The starting design is a 65-residue minibinder directed at cutinase from Corynebacterium sp. NML130628. Its last strand lies between two strands of the target and forms backbone hydrogen bonds with both, while its first strand runs alongside and its helix touches a target helix.

Target sequence: MLPRTLPHGGNVWLTGVPQLYSGGQIQPLWVAYDAAPFATTQYRTASNRGYAEAKKTVASIANACPNARFSFTGYSLGADIVSRMLNNISHDRGPIAKERVASAALFSSPYQGGNGAVLSAGTSPHVRGALGELEGGYGELGERVLEICNTGDIVCSPSKEQREIVDPAMDVNLSSGTVPDWVLDIARANDGRTSSIVRSIGAHGSYSLAQQHEAANWITNHR

Starting binder sequence: MFAILFYKDDDGDEVILIAVKSLDSKLFKVTINRKGKISVKLLTEEEVLEIFKKYGDDHIFNIIL

Backbone model:
Amino acid sequence: MLPRTLPHGGNVWLTGVPQLYSGGQIQPLWVAYDAAPFATTQYRTASNRGYAEAKKTVASIANACPNARFSFTGYSLGADIVSRMLNNISHDRGPIAKERVASAALFSSPYQGGNGAVLSAGTSPHVRGALGELEGGYGELGERVLEICNTGDIVCSPSKEQREIVDPAMDVNLSSGTVPDWVLDIARANDGRTSSIVRSIGAHGSYSLAQQHEAANWITNHR
Amino acid sequence: MFAILFYKDDDGDEVILIAVKSLDSKLFKVTINRKGKISVKLLTEEEVLEIFKKYGDDHIFNIIL
């Protein structure tokens, strides 16, 4: 399963299910951001730009539509942005009041676990994301947040050994010439660590249609 | 911003609002009238927000990242 087949903005059918089941009450809205951070920008820079764009978009719609409510769906980098948005909203630092949040669904969040979210059926309660917990978690929003994480996914479920790779991965920007040692190690080495990382990347790309439908049902049922 | 809003306007025409505010700030509205004719109109950001104000206030927006 390739990452671009996942529930972010590239899968129009699955984002349409809540619209269809709600008779049009739920409408999809994709936030444009750089989904390929390692090619042109460092991960954290791309994440922060995406967050700023999402915040601006939500604020604009919320101001134009004072009675509208919001759901949030994110995968990987998008789940990083959604997780931080929910944490900020739940602590009165967001673009909308927490009462305007209907629900959220997170695939492979780097903040997986410990934030008070509801876990999907296949998500282990013992895994923690690569970037740890968010201070204060999701607060009272947690019961409206669904977390979906494949065991072995390097982003939402890294091993202790794999966490050592996350920090240098955050510094990758190929256009600036910044190449962390772990990138060079993968290019040069054919060992068990390489096989483990390949399997972990595979788990990151293997979110099934059933898991995506579970998220769509969640969004549809928490209005 | 990259948004899609579906609604039926006051004339009964099906409308697909597609708002892309990234590189070149293109915002456009696709209208399919009752006879199936498709028309496209470029909109300003203010015009798009007015459509959201009129047709979006009772919605839940699923923000997808």

The binder's Ile60, Phe61, Ile63, Ile64 and Leu65 meet largely nonpolar target side chains, and among them Asn62 hydrogen-bonds to target Thr73. All structures and outcomes here are computed, with each swap's effect inferred from a predicted interface rather than measured. Each trial is compared with the parent, the best design up to that point.

Trial 1 swaps alanine 3 to isoleucine, lysine 53 to proline and phenylalanine 61 to glutamate. The variant probably binds far less strongly and is set aside. It cannot be placed reliably on the target, so its contacts are unknown. Glutamate would put a charge where the ring lay against target Ile61, Ala68 and Phe70, and proline may disrupt the binder's helix.

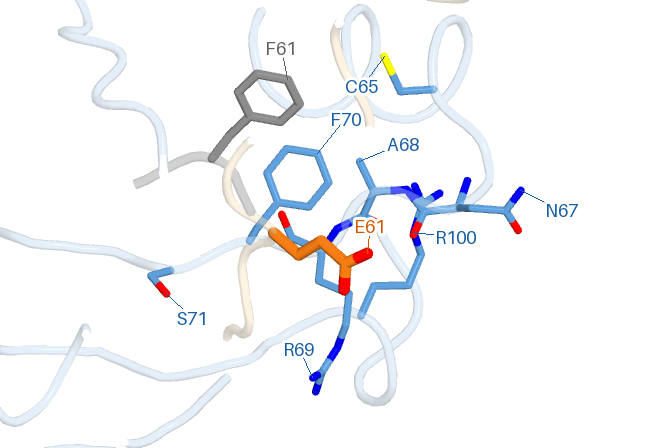
Phenylalanine 61 to glutamate, laid onto the parent's pose near target Ala68, Arg69 and Phe70, with the old side chain gray, the new one orange and target residues blue. In every panel, a dashed line is a polar contact in that particular model; the description keeps to bonds found in a majority of the models.

Trial 2 swaps leucine 23 to tyrosine, and the binder is predicted to bind about as before. Neither side chain makes lasting contact with the target from this loop, and the parent stays.

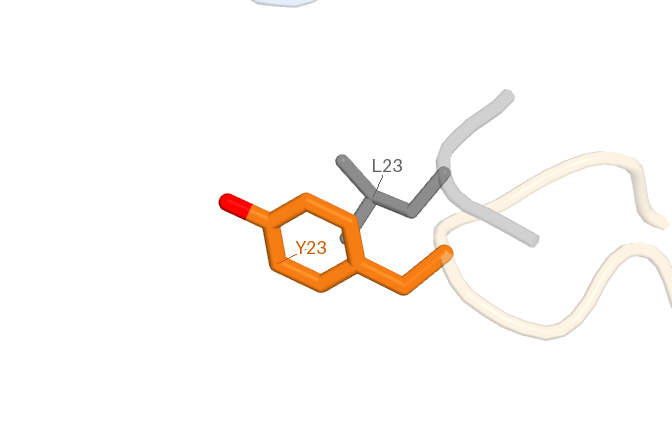
Leucine 23 to tyrosine, with no target residue near enough to draw.

Trial 3 swaps serine 22 to aspartate, aspartate 58 to glycine and asparagine 62 to tyrosine. Predicted affinity rises, and all three are carried forward. Tyr62 keeps the backbone bonds to target Gln27 and Leu29 but trades the hydrogen bond to Thr73 for broad packing that takes in Thr15, Pro18, Ile26, Phe72 and Ile219. Filling this space plausibly explains the gain, since the binder's Asp22 and Gly58 make little or no contact, though the swaps are not tested separately.

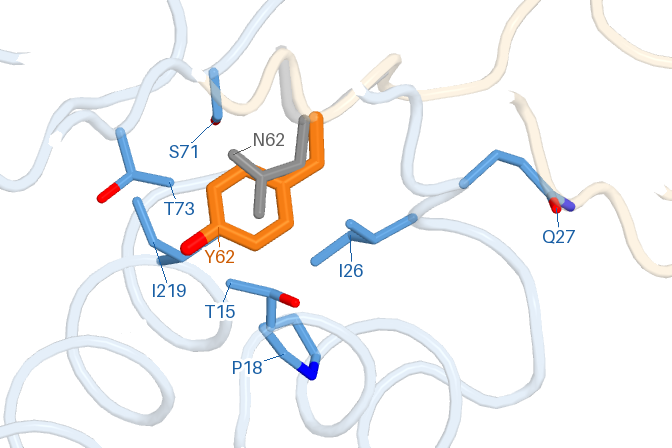
Asparagine 62 to tyrosine among target Thr15, Pro18, Ile26 and Ile219.

Trial 4 swaps methionine 1 to valine, isoleucine 60 to leucine and leucine 65 to alanine. With these applied, binding is expected to go down, so the parent stays. Ala65 no longer reaches target Val31, Tyr33, Ala54 or Val82, probably leaving a hydrophobic pocket underfilled. Leu60 preserves the old contacts, while Val1 loses touch with target Leu29 and may share the cost.

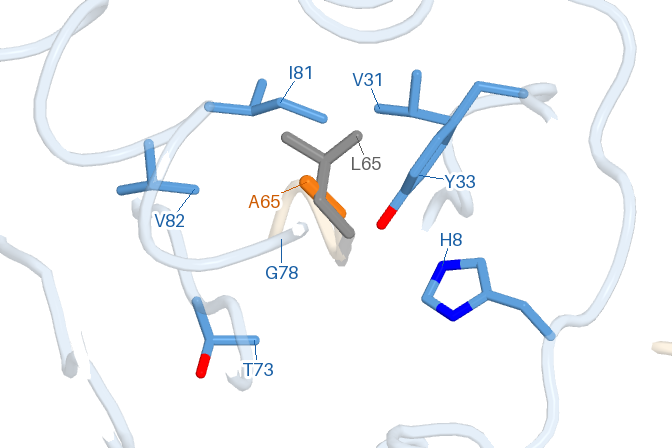
Leucine 65 to alanine, with target Val31, Tyr33, Ile81 and Val82.

Trial 5 swaps isoleucine 4 to phenylalanine, aspartate 57 to serine and tyrosine 62 to tryptophan. This form is modelled to grip far less tightly and is dropped. No dependable pose emerges to explain why. Tryptophan may be too bulky for the tyrosine's space, serine may forfeit hydrogen bonds to target Asn67 and Ala68, and phenylalanine may crowd target Trp30.

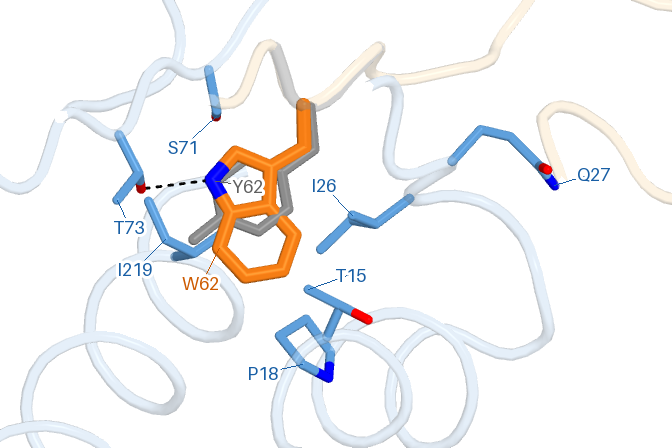
Tyrosine 62 to tryptophan, with target Thr15, Pro18, Ile26 and Ile219.

Trial 6 swaps phenylalanine 2 to lysine. The variant is predicted to associate more readily and becomes the parent. Phe2 lay against target Leu6 and Trp30, whereas Lys2 meets Thr5 and Ala32 and moves its backbone bond from Trp30 to Ala32. The binder's Ile4 now bonds to Trp30 instead. Removing the ring appears to let the first strand settle differently along the target.

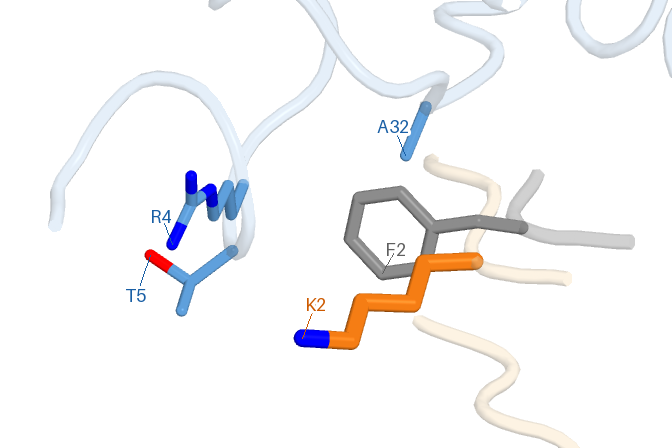
Phenylalanine 2 to lysine near target Arg4, Thr5 and Ala32, with the old binder laid onto the new pose.

Trial 7 swaps alanine 3 to isoleucine, phenylalanine 6 to tyrosine and isoleucine 63 to arginine. The variant probably binds far less strongly and is not kept. Arg63 retains its backbone bonds but sits among target Leu29, Val31, Ala54, Val58 and Phe72, where burying a charge is likely to be costly. The first strand also shifts, losing its backbone bonds to target Ala32 and Pro28.

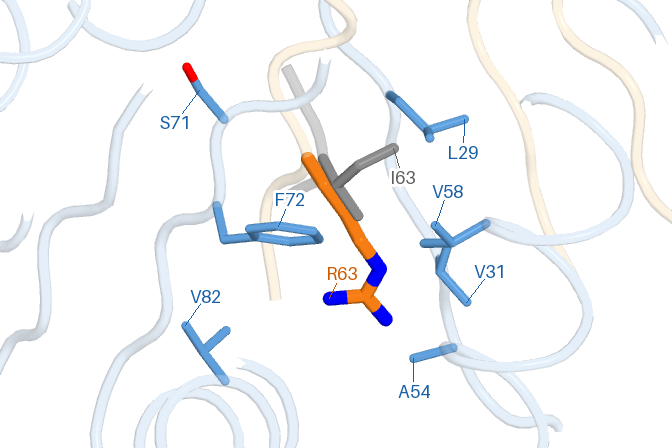
Isoleucine 63 to arginine among target Leu29, Val31, Val58 and Phe72.

Trial 8 swaps phenylalanine 6 to tyrosine, lysine 29 to asparagine and histidine 59 to serine. The binder is now predicted to bind far more readily, and all three enter the parent. The ring at position 6 leaves target Pro28 and Trp30 for Gln19, Gly23 and Gly24, a more polar patch that may suit tyrosine, while Lys2 pairs with target Trp30. Ser59 sheds histidine's packing against target Gln25 and Gln27 but keeps the backbone bond to Arg69, and Asn29 makes no lasting contact. No single swap can claim the gain.

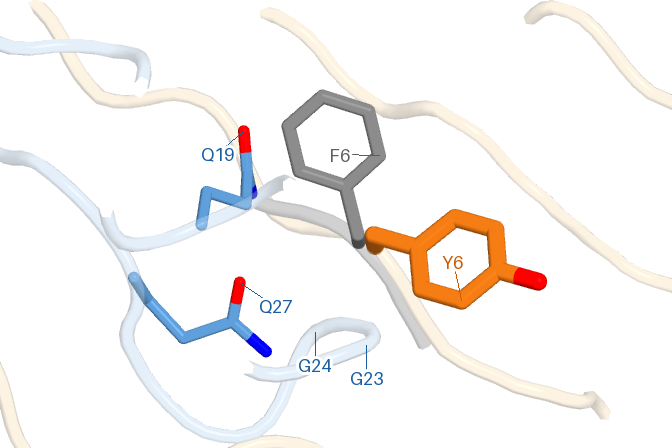
Phenylalanine 6 to tyrosine near target Gln19, Gly23, Gly24 and Gln27, with the old binder laid onto the new pose.

Trial 9 swaps leucine 5 to lysine, glutamate 45 to leucine and serine 59 to threonine. Computed affinity falls steeply, and the parent stands. Lys5 gains a hydrogen bond to target Gln27, and Thr59 rests against the same residue. Leu45 loses a glancing contact with target Ser60, and Tyr6 leaves target Gly24. These modest changes do not explain so large a fall.

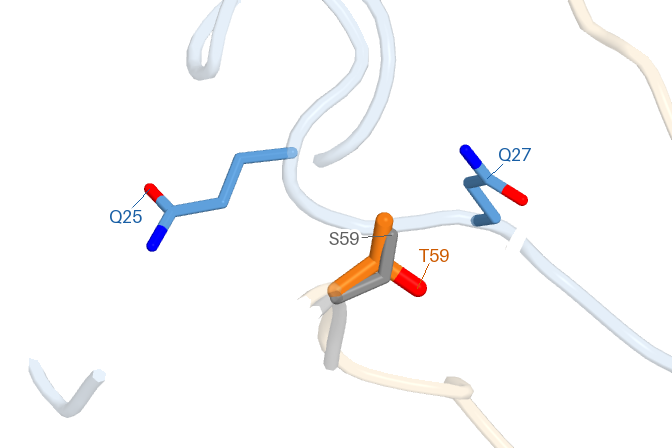
Serine 59 to threonine beside target Gln25 and Gln27.

Trial 10 swaps lysine 2 to valine, tyrosine 6 to histidine and leucine 65 to methionine. Binding is expected to stay roughly flat, and the parent is retained. Val2 still pairs with target Trp30, His6 still meets target Gln19 and Gly24, and Met65 fills leucine's pocket. Each seems an adequate substitute, suggesting that position 2 needs no charge.

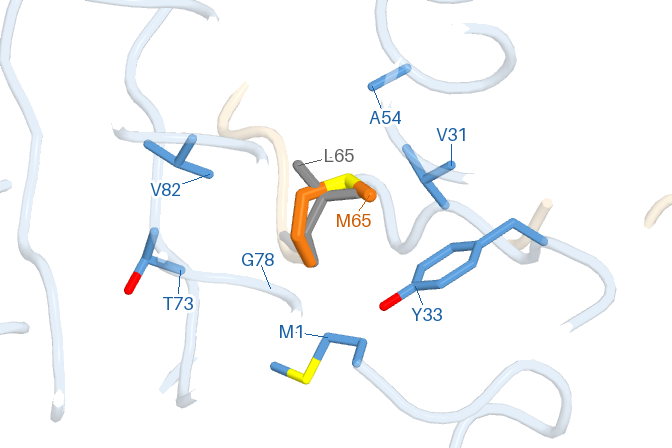
Leucine 65 to methionine among target Val31, Tyr33, Ala54 and Val82.

Trial 11 swaps isoleucine 18 to threonine, lysine 26 to glycine and leucine 65 to isoleucine. This form is modelled to grip about as tightly and is not adopted. Positions 18 and 26 make no lasting contact before or after. Ile65 loses a backbone bond to target Tyr75 but keeps leucine's packing partners, which may matter more.

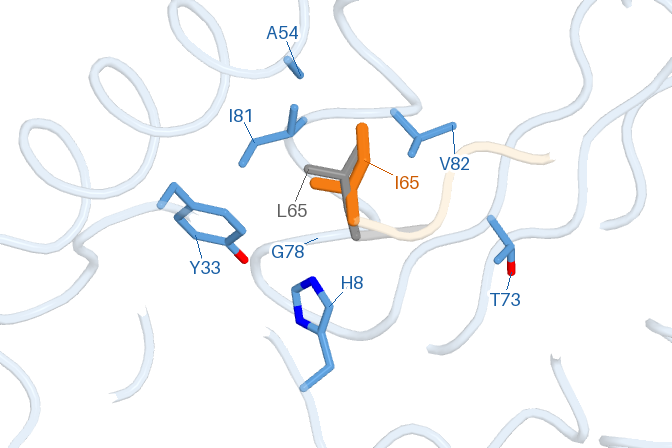
Leucine 65 to isoleucine among target Tyr33, Ala54, Ile81 and Val82.

Trial 12 swaps phenylalanine 52 to leucine, phenylalanine 61 to isoleucine and isoleucine 64 to glutamine. The variant is predicted to associate far less readily and is dropped. Gln64 gains a hydrogen bond to target Thr15 but gives up Pro28 and Trp30. Binder position 61 exchanges target Cys65 and Ala68 for Leu29, while Leu52 still touches target Ile61. One new polar bond probably cannot repay the lost nonpolar packing.

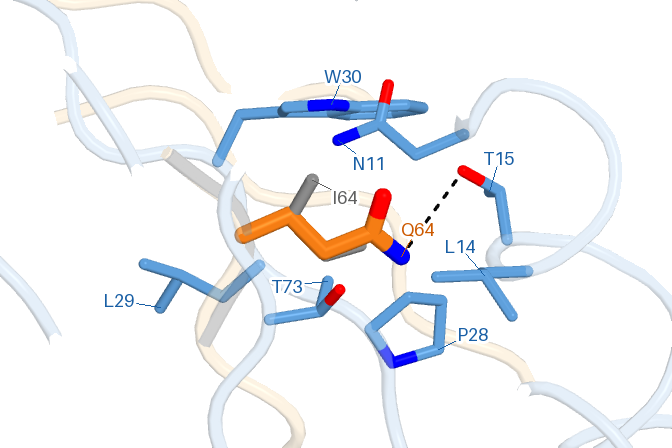
Isoleucine 64 to glutamine, with target Thr15, Pro28, Trp30 and Thr73.

Trial 13 swaps leucine 23 to tyrosine, aspartate 24 to glutamate and leucine 65 to isoleucine. The variant probably binds about as strongly, leaving the parent in place. Tyr23 now reaches target Ala32 and hydrogen-bonds to Glu53, without evident net benefit. Glu24 stays clear of the target, and Ile65 holds most of the pocket, though it loses target Ala54 and the bond to Tyr75.

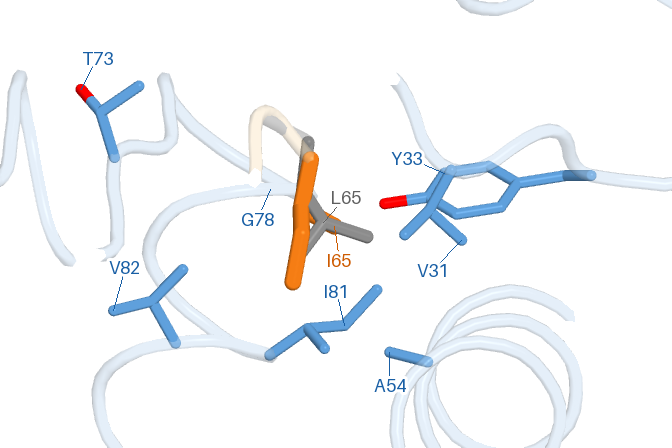
Leucine 65 to isoleucine, with target Val31, Tyr33, Ile81 and Val82.

Trial 14 swaps methionine 1 to glycine, lysine 2 to arginine and isoleucine 60 to valine. The binder is now predicted to bind far less readily, and none is kept. Val60 holds its backbone bonds but falls short of target Phe70, Ser71 and Ala102, and Gly1 loses target Leu29. Arg2 reproduces lysine's contacts, so the two shortened side chains are the likelier causes.

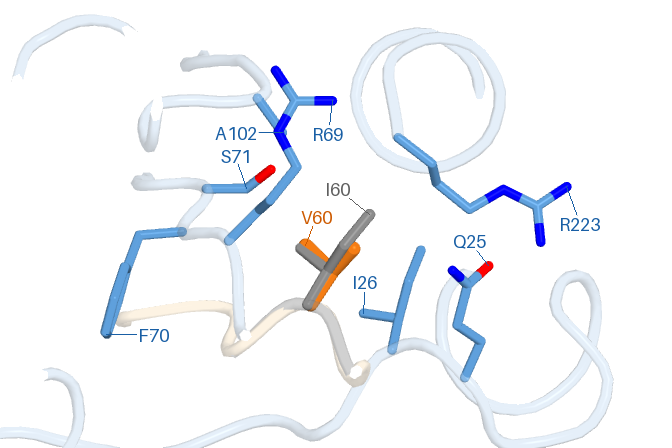
Isoleucine 60 to valine, with target Ile26, Phe70, Ala102 and Arg223.

Trial 15 swaps lysine 53 to glutamine, phenylalanine 61 to tyrosine and tyrosine 62 to histidine. Computed affinity stays about level, and the parent remains. Tyr61 keeps a ring against target Ile61, Ala68 and Phe70, and Gln53 hydrogen-bonds to the backbone of target Ala64. His62 loses target Thr15, Pro18, Ile26 and Pro28 but gains Phe72 and a hydrogen bond to Thr73, which may compensate.

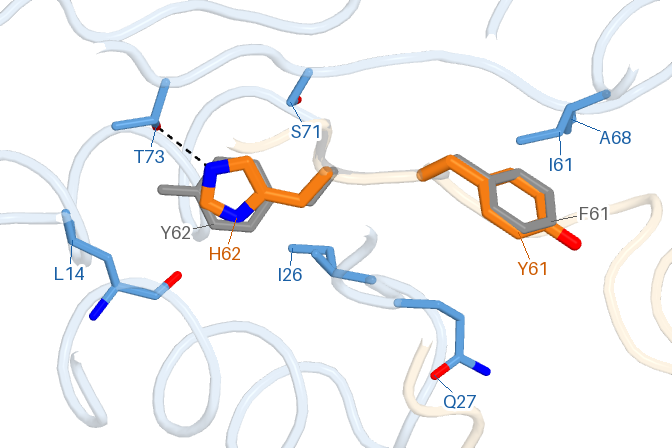
Tyrosine 62 to histidine and phenylalanine 61 to tyrosine, with target Ile26, Ile61, Ala68 and Thr73.

Trial 16 swaps leucine 5 to alanine, leucine 23 to lysine and glutamate 45 to leucine. Binding is expected to go down sharply, so the parent stays. None of these positions makes much contact, yet Tyr6 loses target Gly23 and its bond to Gln27, suggesting an indirect effect through the binder's fold. Leu45 also appears in trial 9, making it a suspect, although both trials replace Leu5 too.

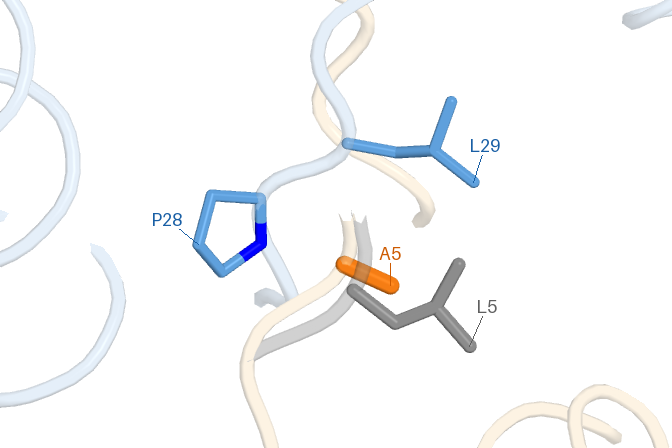
Leucine 5 to alanine near target Pro28 and Leu29, with the old binder laid onto the new pose.

Trial 17 swaps serine 25 to threonine. This form is modelled to grip about as tightly and is not taken up. The swap is conservative, and neither loop residue holds a contact with the target.

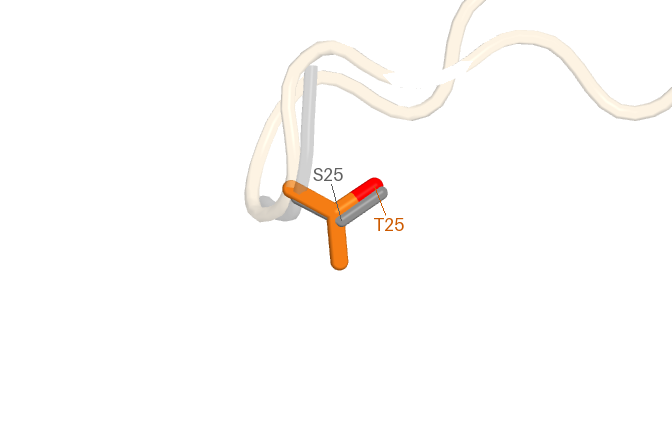
Serine 25 to threonine, with no target residue close enough to show.

Trial 18 swaps lysine 2 to methionine, glycine 58 to aspartate and leucine 65 to isoleucine. The variant is predicted to associate about as readily as the parent, which is retained. Met2 preserves the pairing with target Trp30, Asp58 only brushes target Gln25, and Ile65 keeps most pocket contacts. The tolerated return of aspartate suggests that glycine contributed little in trial 3.

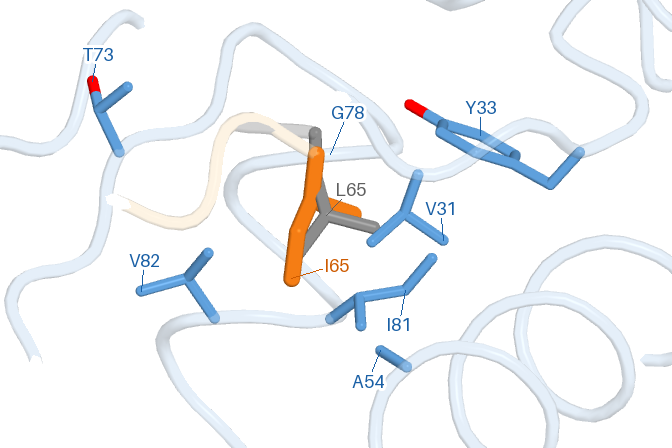
Leucine 65 to isoleucine among target Val31, Ala54, Ile81 and Val82.

The best design overall comes from trial 8. It has a confidently modelled interface and is predicted to bind far more strongly than the starting design, from which it differs by Lys2, Tyr6, Asp22, Asn29, Gly58, Ser59 and Tyr62.

Final binder sequence: MKAILYYKDDDGDEVILIAVKDLDSKLFNVTINRKGKISVKLLTEEEVLEIFKKYGDGSIFYIIL

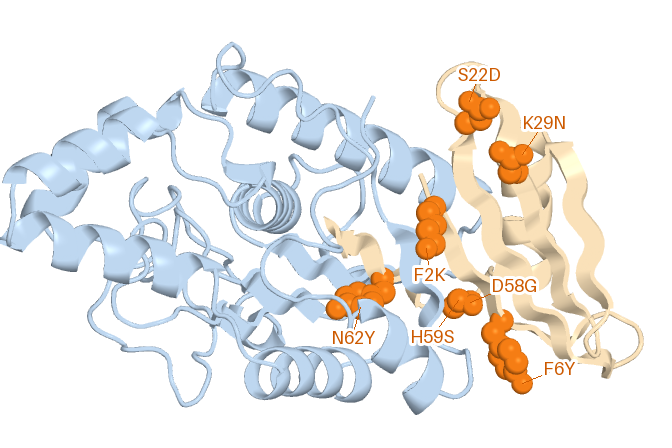
The whole final complex, with the target pale blue, the binder pale orange and side chains that differ from the start as orange spheres.

For this target, the predictions favor a binder strand at positions 60 to 65 that pairs along both edges and fills the spaces around it. They favor isoleucine at 60, 63 and 64, phenylalanine or tyrosine at 61, tyrosine or histidine at 62, and leucine, isoleucine or methionine at 65. The first strand adds a second hold, with tyrosine or histidine at 6 near target Gln19. At position 2, lysine is preferred to phenylalanine, and valine or methionine appears to serve as well. Loop swaps at 23 to 25 offer no predicted gain.

The cautions are less certain, because each comes from swaps made together. The predictions disfavor designs with a charge at 61 or 63, glutamine at 64, tryptophan at 62, smaller side chains at 60 or 65, or proline in the helix. They also favor keeping the binder's Asp57 with its hydrogen bonds, and leaving Leu5 and Glu45 alone even though these two scarcely meet the target.